The starting design is a 94-residue minibinder modelled against tyrosine-protein phosphatase yvh1 isoform X1 from Copidosoma floridanum, possibly just one domain of that protein.

Target: MHGYVYIHITQIKCKRCRSLLFTEEASPPLDSHGQLIKAGERSTKCNSDVPEECLFLAEENMPDWVQEVVDRENWIKGKLYCPLCHARIGSFDFVSTKKCNCGEYVPPPIRITYSKVDSPHR

Starting design: MIEVEKINLSPREDLIMRYILRMLKEGPEEIDKDDLDRLIKSDKPLSELLRIERVKDGDEVSIVMKFGGQEINMTETAFEKMQENAAKKLEEEQ

Here is the predicted structure of the unmutated complex.
Amino acid sequence: MHGYVYIHITQIKCKRCRSLLFTEEASPPLDSHGQLIKAGERSTKCNSDVPEECLFLAEENMPDWVQEVVDRENWIKGKLYCPLCHARIGSFDFVSTKKCNCGEYVPPPIRITYSKVDSPHR
Amino acid sequence: MIEVEKINLSPREDLIMRYILRMLKEGPEEIDKDDLDRLIKSDKPLSELLRIERVKDGDEVSIVMKFGGQEINMTETAFEKMQENAAKKLEEEQ
């Protein structure tokens, strides 16, 4: 029997058309405080048991299709749509006037709405 | 450790920042557009009305813009990209 480690690439797909949006390896999902969300776990809102409505991505790990939209919108703020079917997927905001509810963190700039994707985190 | 550095603007950078403020005015509804207009249209240097800080918190670097009662945060990369875009627009108008 061979012992070896399986590396599972977890894919996040558009809920409407099932196209691949990104992988957790290339674009690790974060919570609103910028901490990695462990596979299979559900993030909650800051200092709360309420489920978070979105996962976040860091700017250095954004998918290419997100990068294209961010560049087009001059790195300010905008909406994100599935590149194939144009379903609303999330948003981005690189210019913020508001910290997290705890007052200590500015959430990561890319937001992916859980209800718009198939993800093991929700 | 948090380190804060004030960013000073050359005359060229003042023009670039005015373009950035114009882009912000046309963007999100959350920013007070009248306050942005006052900055954009001022005949005084922006340094008298707008404070820009580079804030380093460990390995994290952000840019904070303060004017009136507002504080706008952005990543250093976003700020650099906004400056590049604005500088390109200025060259196109010459």
């Amino acid at each position: 029997m061979h012992g070896y480690v399986y590396i599972h690439i977890t894919q996040i797909k558009c809920k409407r058309c099932r196209s691949l949006l990104f992988t957790e390896e290339a674009s690790p999902p974060l919570d609103s405080h910028g901490q990695l969300i462990k596979a299979g776990e559900r993030s909650t809102k800051c200092n709360s048991d309420v489920p978070e409505e979105c996962l976040f991505l860091a700017e250095e790990n954004m998918p290419d299709w997100v990068q294209e939209v961010v560049d087009r919108e001059n790195w300010i703020k905008g909406k994100l749509y599935c590149p194939l079917c144009h379903a609303r997927i999330g948003s981005f905001d690189f210019v913020s006037t508001k910290k997290c509810n705890c007052g200590e963190y500015v959430p990561p700039p890319i937001r992916i709405t859980y209800s718009k994707v198939d993800s093991p985190h929700r | 450790m948090i380190e804060v550095e004030k960013i000073n603007l050359s005359p060229r950078e003042d023009l670039i920042m005015r373009y950035i403020l114009r882009m912000l005015k046309e963007g999100p509804e959350e920013i007070d557009k009248d306050d942005l207009d006052r900055l954009i249209k001022s005949d005084k240097p922006l340094s008298e009305l707008l404070r820009i800080e580079r804030v380093k918190d460990g390995d994290e670097v952000s840019i904070v813009m303060k004017f009136g009662g507002q504080e706008i945060n952005m990543t250093e990369t976003a700020f650099e990209k906004m400056q590049e875009n604005a500088a390109k627009k200025l060259e196109e108008e010459q």

The binder's first helix and a nearby loop rest on target N74, I76 and V95, using M23, L24 and P28. In its fourth strand, I72 meets target V95, N73 pairs backbone to backbone with target S96, and T75 hydrogen-bonds to target E59. Its third helix lies across target W75, I76 and F94, with hydrogen bonds from T77 to target E59 and from N85 to target N74.

All structures and outcomes here come from computational prediction, not from measurement. Each step changes the binder and is compared with the working design, the best one so far.

Step 1. What does K to L at position 89 do? The lysine, in the third helix, has no stable contact with the target.

Result: Predicted binding is unchanged. Leucine makes no lasting contact either, and K89 stays.

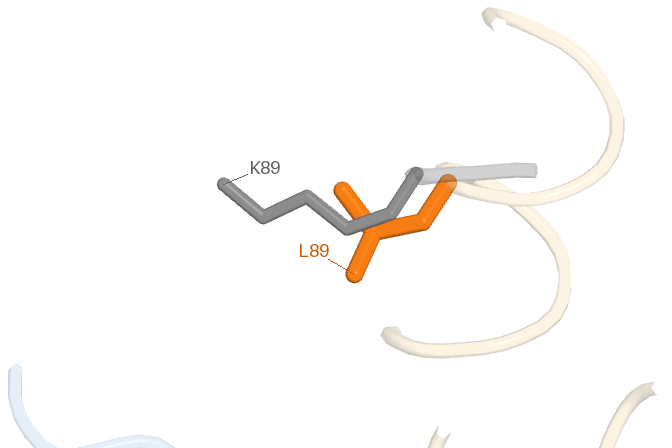
K to L at position 89, with no target residue near enough to draw; close-ups show old side chains gray, new ones orange and target residues blue. Only one of the repeated predictions is pictured each time, with dashes for its possible hydrogen bonds; the text goes by what most predictions agree on, which may be fewer bonds.

Step 2. How does M to L at position 23 fare? This first-helix methionine leans on target N74.

Result: Predicted affinity is about the same, so M23 remains. Leucine meets target I76 instead, apparently an even trade.

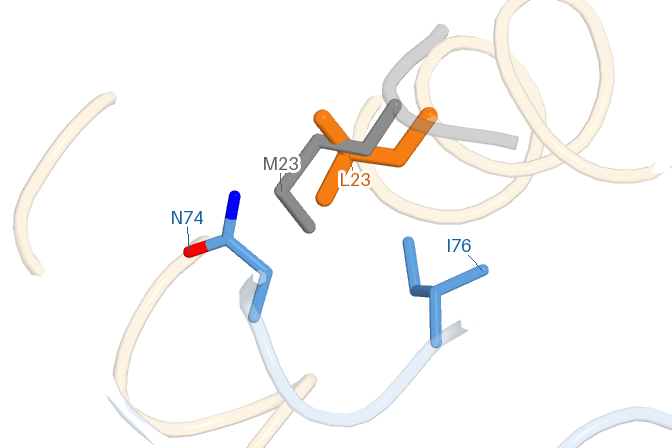
M to L at position 23, with target N74 and I76.

Step 3. What about M to S at position 23, putting a small polar group in place of the methionine beside target N74?

Result: The predicted effect is neutral, and methionine is kept. Serine hydrogen-bonds to target N74, while binder T77 settles against target E59 and binder A78 leaves target W75. The position seems to accept either polar or nonpolar contact.

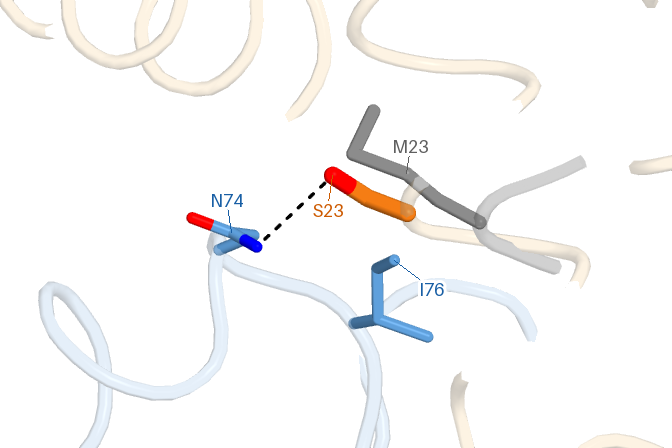
M to S at position 23, with target N74 and I76.

Step 4. Does R to L at position 51 matter? The arginine, in the second strand, has no regular partner on the target.

Result: There is no real predicted gain or loss, and R51 stays. Leucine also finds no partner, though a few contacts shift elsewhere.

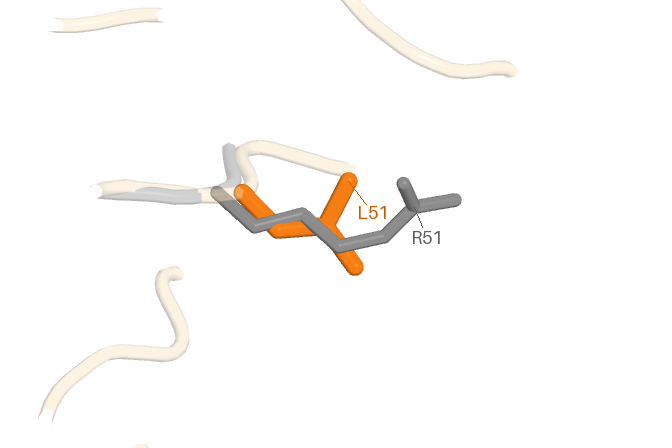
R to L at position 51, with no target residue in range.

Step 5. What follows from N to D at position 85? This third-helix asparagine hydrogen-bonds to target N74.

Result: Predicted affinity is far lower, and the variant cannot be placed reliably on the target. Aspartate has nearly the same shape, so its negative charge or its lack of a hydrogen-bond donor is the likely cause. N85 stays.

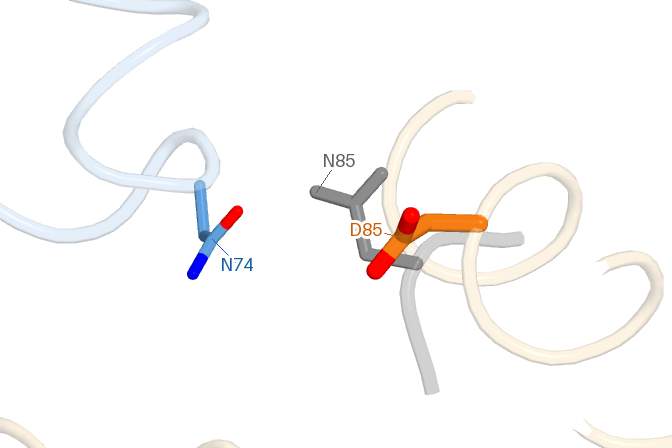
N to D at position 85, with target N74.

Step 6. What happens with M to E at position 74? The methionine, in the fourth strand, only grazes target F94 and V95.

Result: The predicted loss is large, and no dependable binding arrangement emerges. A charge is probably costly beside these nonpolar groups, or it may disturb the binder's own fold. M74 is retained.

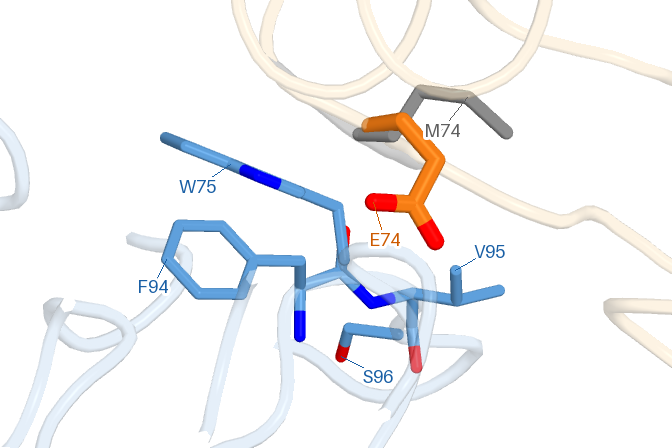
M to E at position 74, overlaid on the earlier pose, with target W75, F94, V95 and S96.

Step 7. How does N to K at position 85 compare, replacing the asparagine that hydrogen-bonds to target N74?

Result: Predicted binding is improved, and K85 enters the working design. Lysine keeps the hydrogen bond and also lies against target N74. Binder M74 closes on target V95, while binder L24 and P28 slip off target I76. Given the aspartate result, a long, positive donor seems to suit this spot.

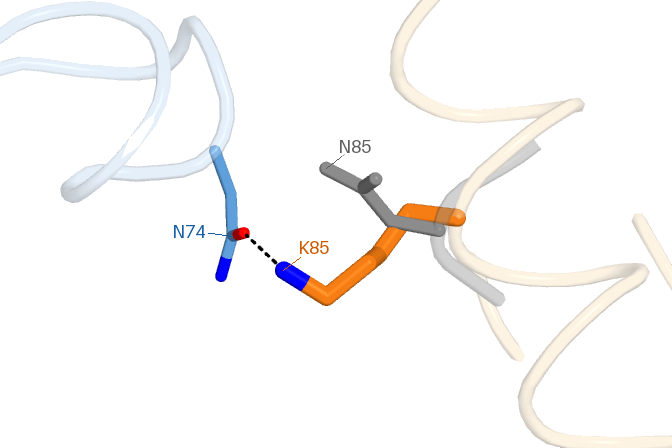
N to K at position 85, with target N74.

Step 8. What comes of combining P to L at position 28, I to T at 72, K to V at 81 and K to E at 85? Beforehand, P28 sits on target V95, I72 skims target V95 to T97, K81 rests on target W75, and K85 bonds to target N74.

Result: The variant is predicted to bind worse and is dropped. L28 extends to target I76 and K77, T72 meets target T97, and V81 holds target W75, but E85 loses the hydrogen bond. That acid is a plausible culprit, as in step 5, although the substitutions cannot be separated.

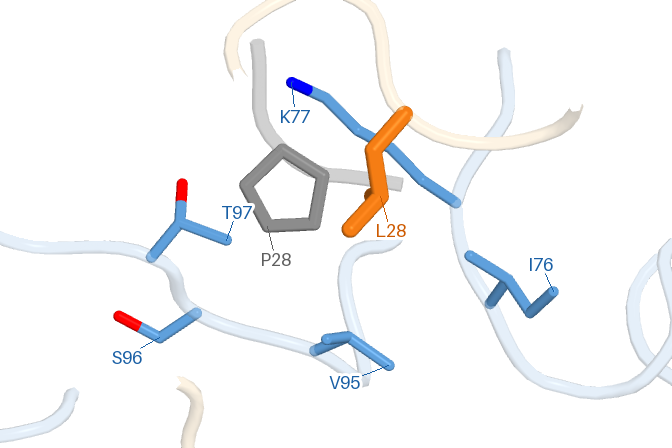
P to L at position 28, with target I76, K77, V95, S96 and T97.

Step 9. What does P to H at position 28 do alone? The loop proline contacts target V95.

Result: Predicted affinity is higher, and H28 is carried forward. Histidine fits against target I76, K77, D93 and V95, hydrogen-bonding to D93 and the backbone of V95. Binder L24 regains target I76, and binder E30 switches its salt bridge from target K98 to K77, nearing the like-charged D93. A ring that both fills space and forms hydrogen bonds probably suits this mixed patch.

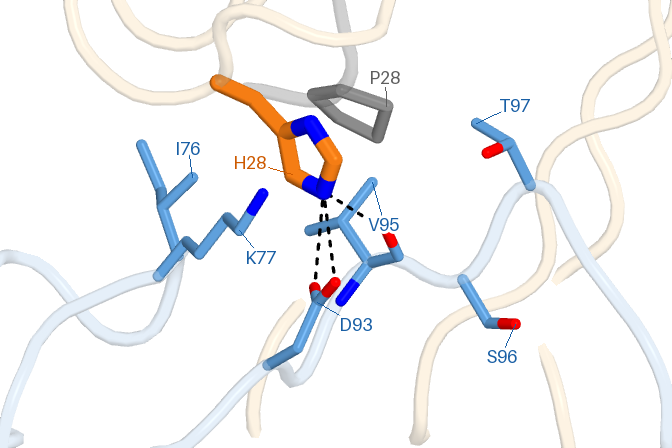
P to H at position 28, with target I76, K77, D93, V95, S96 and T97.

Step 10. What is the effect of L to I at position 24, E to Q at 29, E to G at 71 and M to R at 74? L24 covers target I76 and V95, E29 forms a salt bridge with target K77, E71 brushes target S96, T97 and K99, and M74 lies on target V95.

Result: Predicted binding is sharply reduced, with no trustworthy placement, and the set is discarded. Another charge at position 74 may contribute, as may the removed salt bridge or a flexible glycine in the strand.

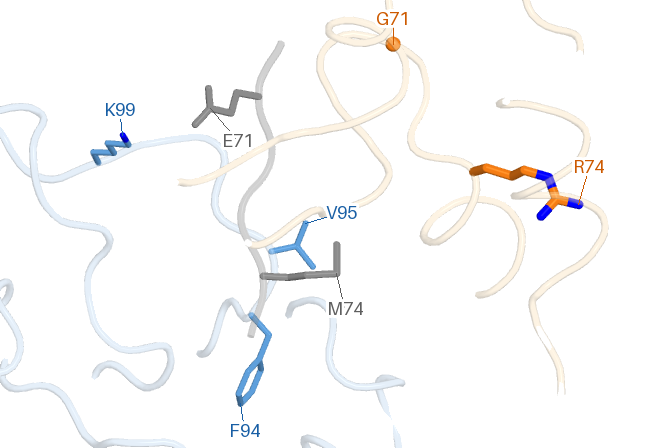
M to R at position 74 and E to G at 71, overlaid on the earlier pose, with target F94, V95 and K99.

Step 11. Does L to Y at position 90 make a difference? This third-helix leucine does not consistently reach the target.

Result: Predicted affinity holds level. Tyrosine does not engage the target either, and L90 stays.

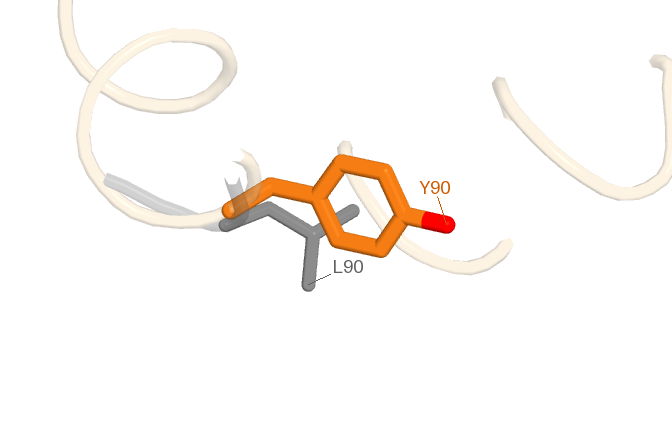
L to Y at position 90, with no target residue in range.

Step 12. How do E to N at position 30, I to W at 31, K to E at 81 and K to N at 85 act together? E30 pairs with target K77 near D93, I31 grazes target V95 and T97, K81 rests on target W75, and K85 bonds to target N74.

Result: The predicted effect is strongly negative, so none is kept. W31 lands on target V95, but binder H28 comes off it. N30 has no salt bridge, N85 hardly reaches target N74, and E81, still on target W75, sits near the like-charged target D71. Poorer charge matching may account for part of the loss.

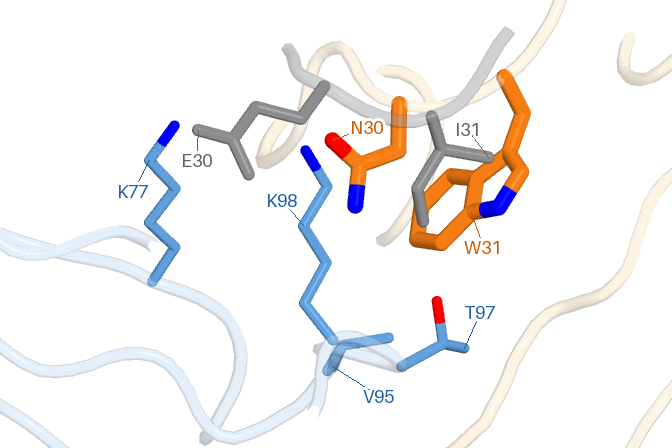
E to N at position 30 and I to W at 31, with target K77, V95, T97 and K98.

Step 13. What does A to L at position 78 bring? This third-helix alanine nestles against target W75 and F94.

Result: Predicted affinity falls steeply, and the complex has no reliable arrangement. There is probably too little room for leucine against these aromatic rings. A78 stays.

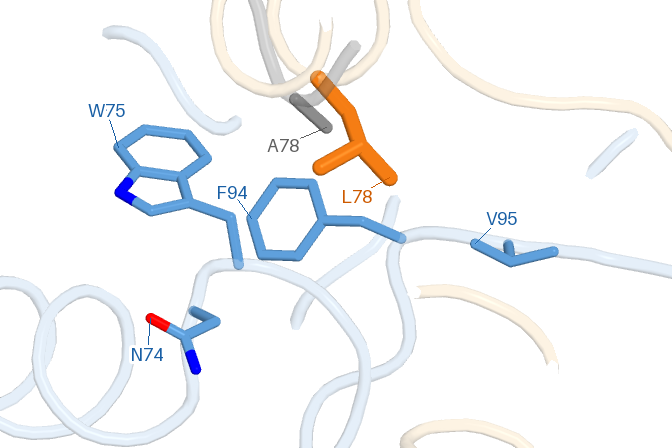
A to L at position 78, with target N74, W75, F94 and V95.

Step 14. What about E to D at position 30, K to R at 66, I to V at 72 and N to I at 73? E30 pairs with target K77 near D93, and K66, in the third strand, has no stable contact. I72 lies on target V95 and T97, while N73 bonds to the backbone of target S96 and touches V106.

Result: This combination is predicted to bind better and becomes the working design. D30 and I73 keep their predecessors' contacts, R66 stays clear, and V72 touches the target more lightly. The contacts do not explain the gain. Isoleucine may suit a strand and the nonpolar target V106, but no substitution can be credited alone.

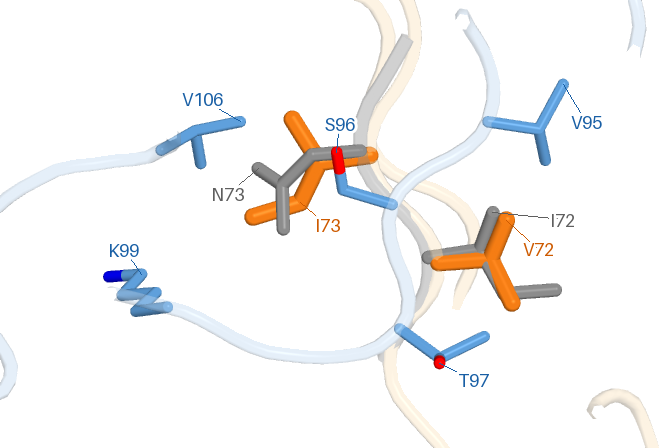
N to I at position 73 and I to V at 72, with target V95, S96, T97, K99 and V106.

Step 15. Does E to A at position 92 have an effect? The glutamate, late in the third helix, has no lasting target contact.

Result: Predicted binding is essentially unaltered. Alanine has none either, and E92 remains.

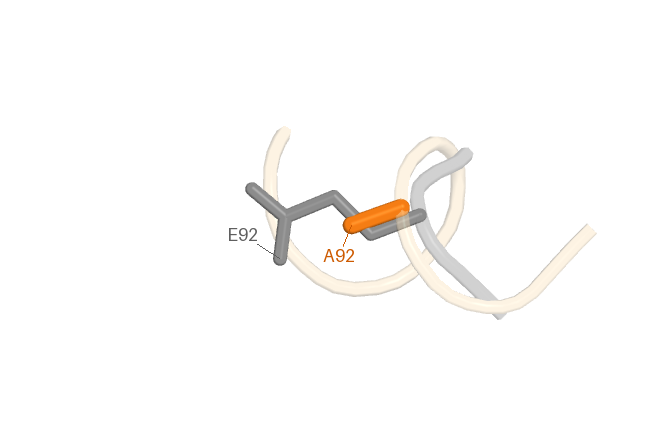
E to A at position 92, with no target residue in range.

Step 16. What follows from H to V at position 28, V to L at 72, I to N at 73 and K to Q at 85? H28 bonds to target D93 and V95 beside I76 and K77, and V72 skims target V95 to T97. I73 meets target S96 and V106, while K85 now only brushes target N74.

Result: There is a large predicted loss, and the working design stands. V28 retains only target V95, binder E29 and D30 lose their salt bridges to target K77, and N73 keeps its backbone bond but leaves target V106. L72 gains contact with target V95, and Q85 meets target N74 and bonds to the backbone of D71. These gains apparently cannot offset the loop's losses.

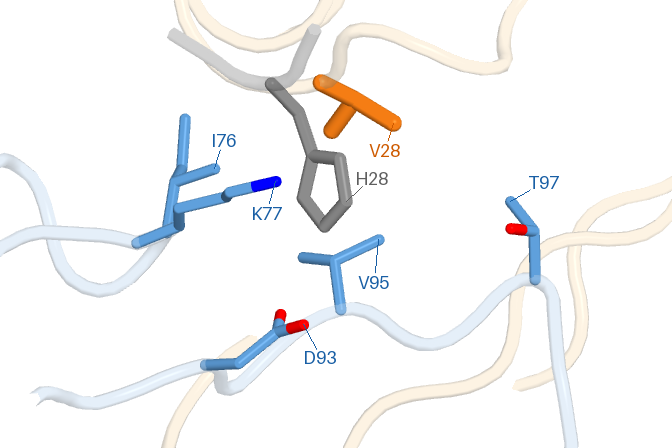
H to V at position 28, with target I76, K77, D93, V95 and T97.

Step 17. How does H to Y at position 28 fare? Histidine contacts target I76, K77, D93 and V95, hydrogen-bonding to the last two.

Result: Predicted affinity is much lower, so H28 stays. Tyrosine reproduces those contacts, but binder E29 no longer lies against target K77, and binder D30 loses its salt bridge there. The larger ring may displace its loop neighbors.

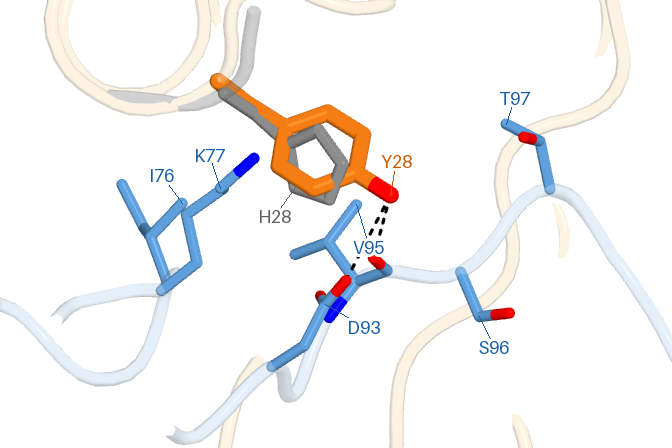
H to Y at position 28, with target I76, K77, D93, V95, S96 and T97.

Step 18. What happens with L to F at position 24, H to D at 28, I to Q at 73 and M to Y at 74? L24 covers target I76 and V95, H28 bonds to target D93 and V95, I73 meets target S96 and V106, and M74 lies on target V95.

Result: The variant is predicted to bind far worse, cannot be positioned with confidence, and is set aside. Repulsion between D28 and target D93, or crowding by the new rings, could be responsible.

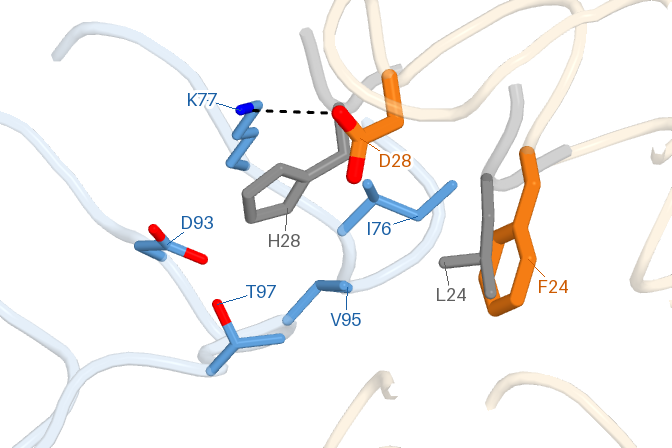
H to D at position 28 and L to F at 24, with target I76, K77, D93, V95 and T97.

Step 19. What comes of M to D at position 23, M to K at 74, A to V at 78 and K to I at 81? M23 touches target N74 and I76, M74 target V95, A78 target W75 and F94, and K81 target W75.

Result: Predicted binding is greatly reduced, with no credible placement, and nothing is kept. A charge at 74 and extra bulk at 78 echo steps 6 and 13, though neither is isolated here.

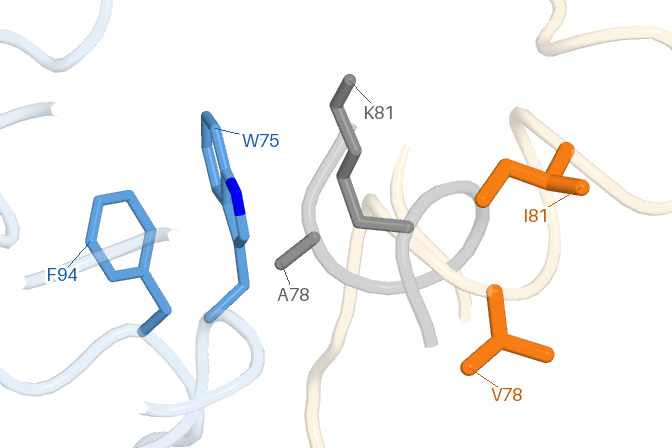
K to I at position 81 and A to V at 78, overlaid on the earlier pose, with target W75 and F94.

The best design overall comes from step 14. It carries H28, D30, R66, V72, I73 and K85, has a confidently modelled interface, and is predicted to bind far better than the start.

Final design: MIEVEKINLSPREDLIMRYILRMLKEGHEDIDKDDLDRLIKSDKPLSELLRIERVKDGDEVSIVMRFGGQEVIMTETAFEKMQEKAAKKLEEEQ

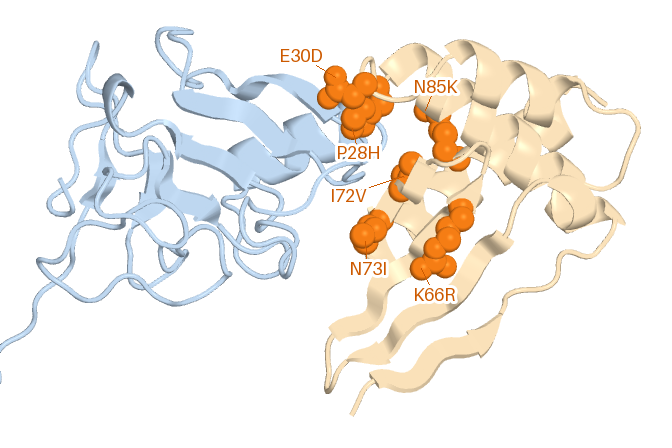
The final complex, with the target pale blue, the binder pale orange and side chains that differ from the start as orange spheres.

The predictions favor nonpolar cover for target I76 and V95, supplied by binder L24, M74 and M82, and a small alanine at binder position 78 against target W75 and F94. They favor histidine at 28, bonding to target D93 and the V95 backbone, with acids at 29 and 30 facing target K77. Lysine is preferred at 85 near target N74, although its final contact is light. The best design also keeps the backbone bond from position 73 to target S96, threonines at 75 and 77 bonded to target E59, and K81 on target W75.

Position 23 tolerates leucine or serine, and the substitutions tried at 51, 89, 90 and 92 make little difference. The predictions argue against a charge at 74, bulk at 78, an acid at 85, and replacements for H28 that pull the loop's acids away from target K77.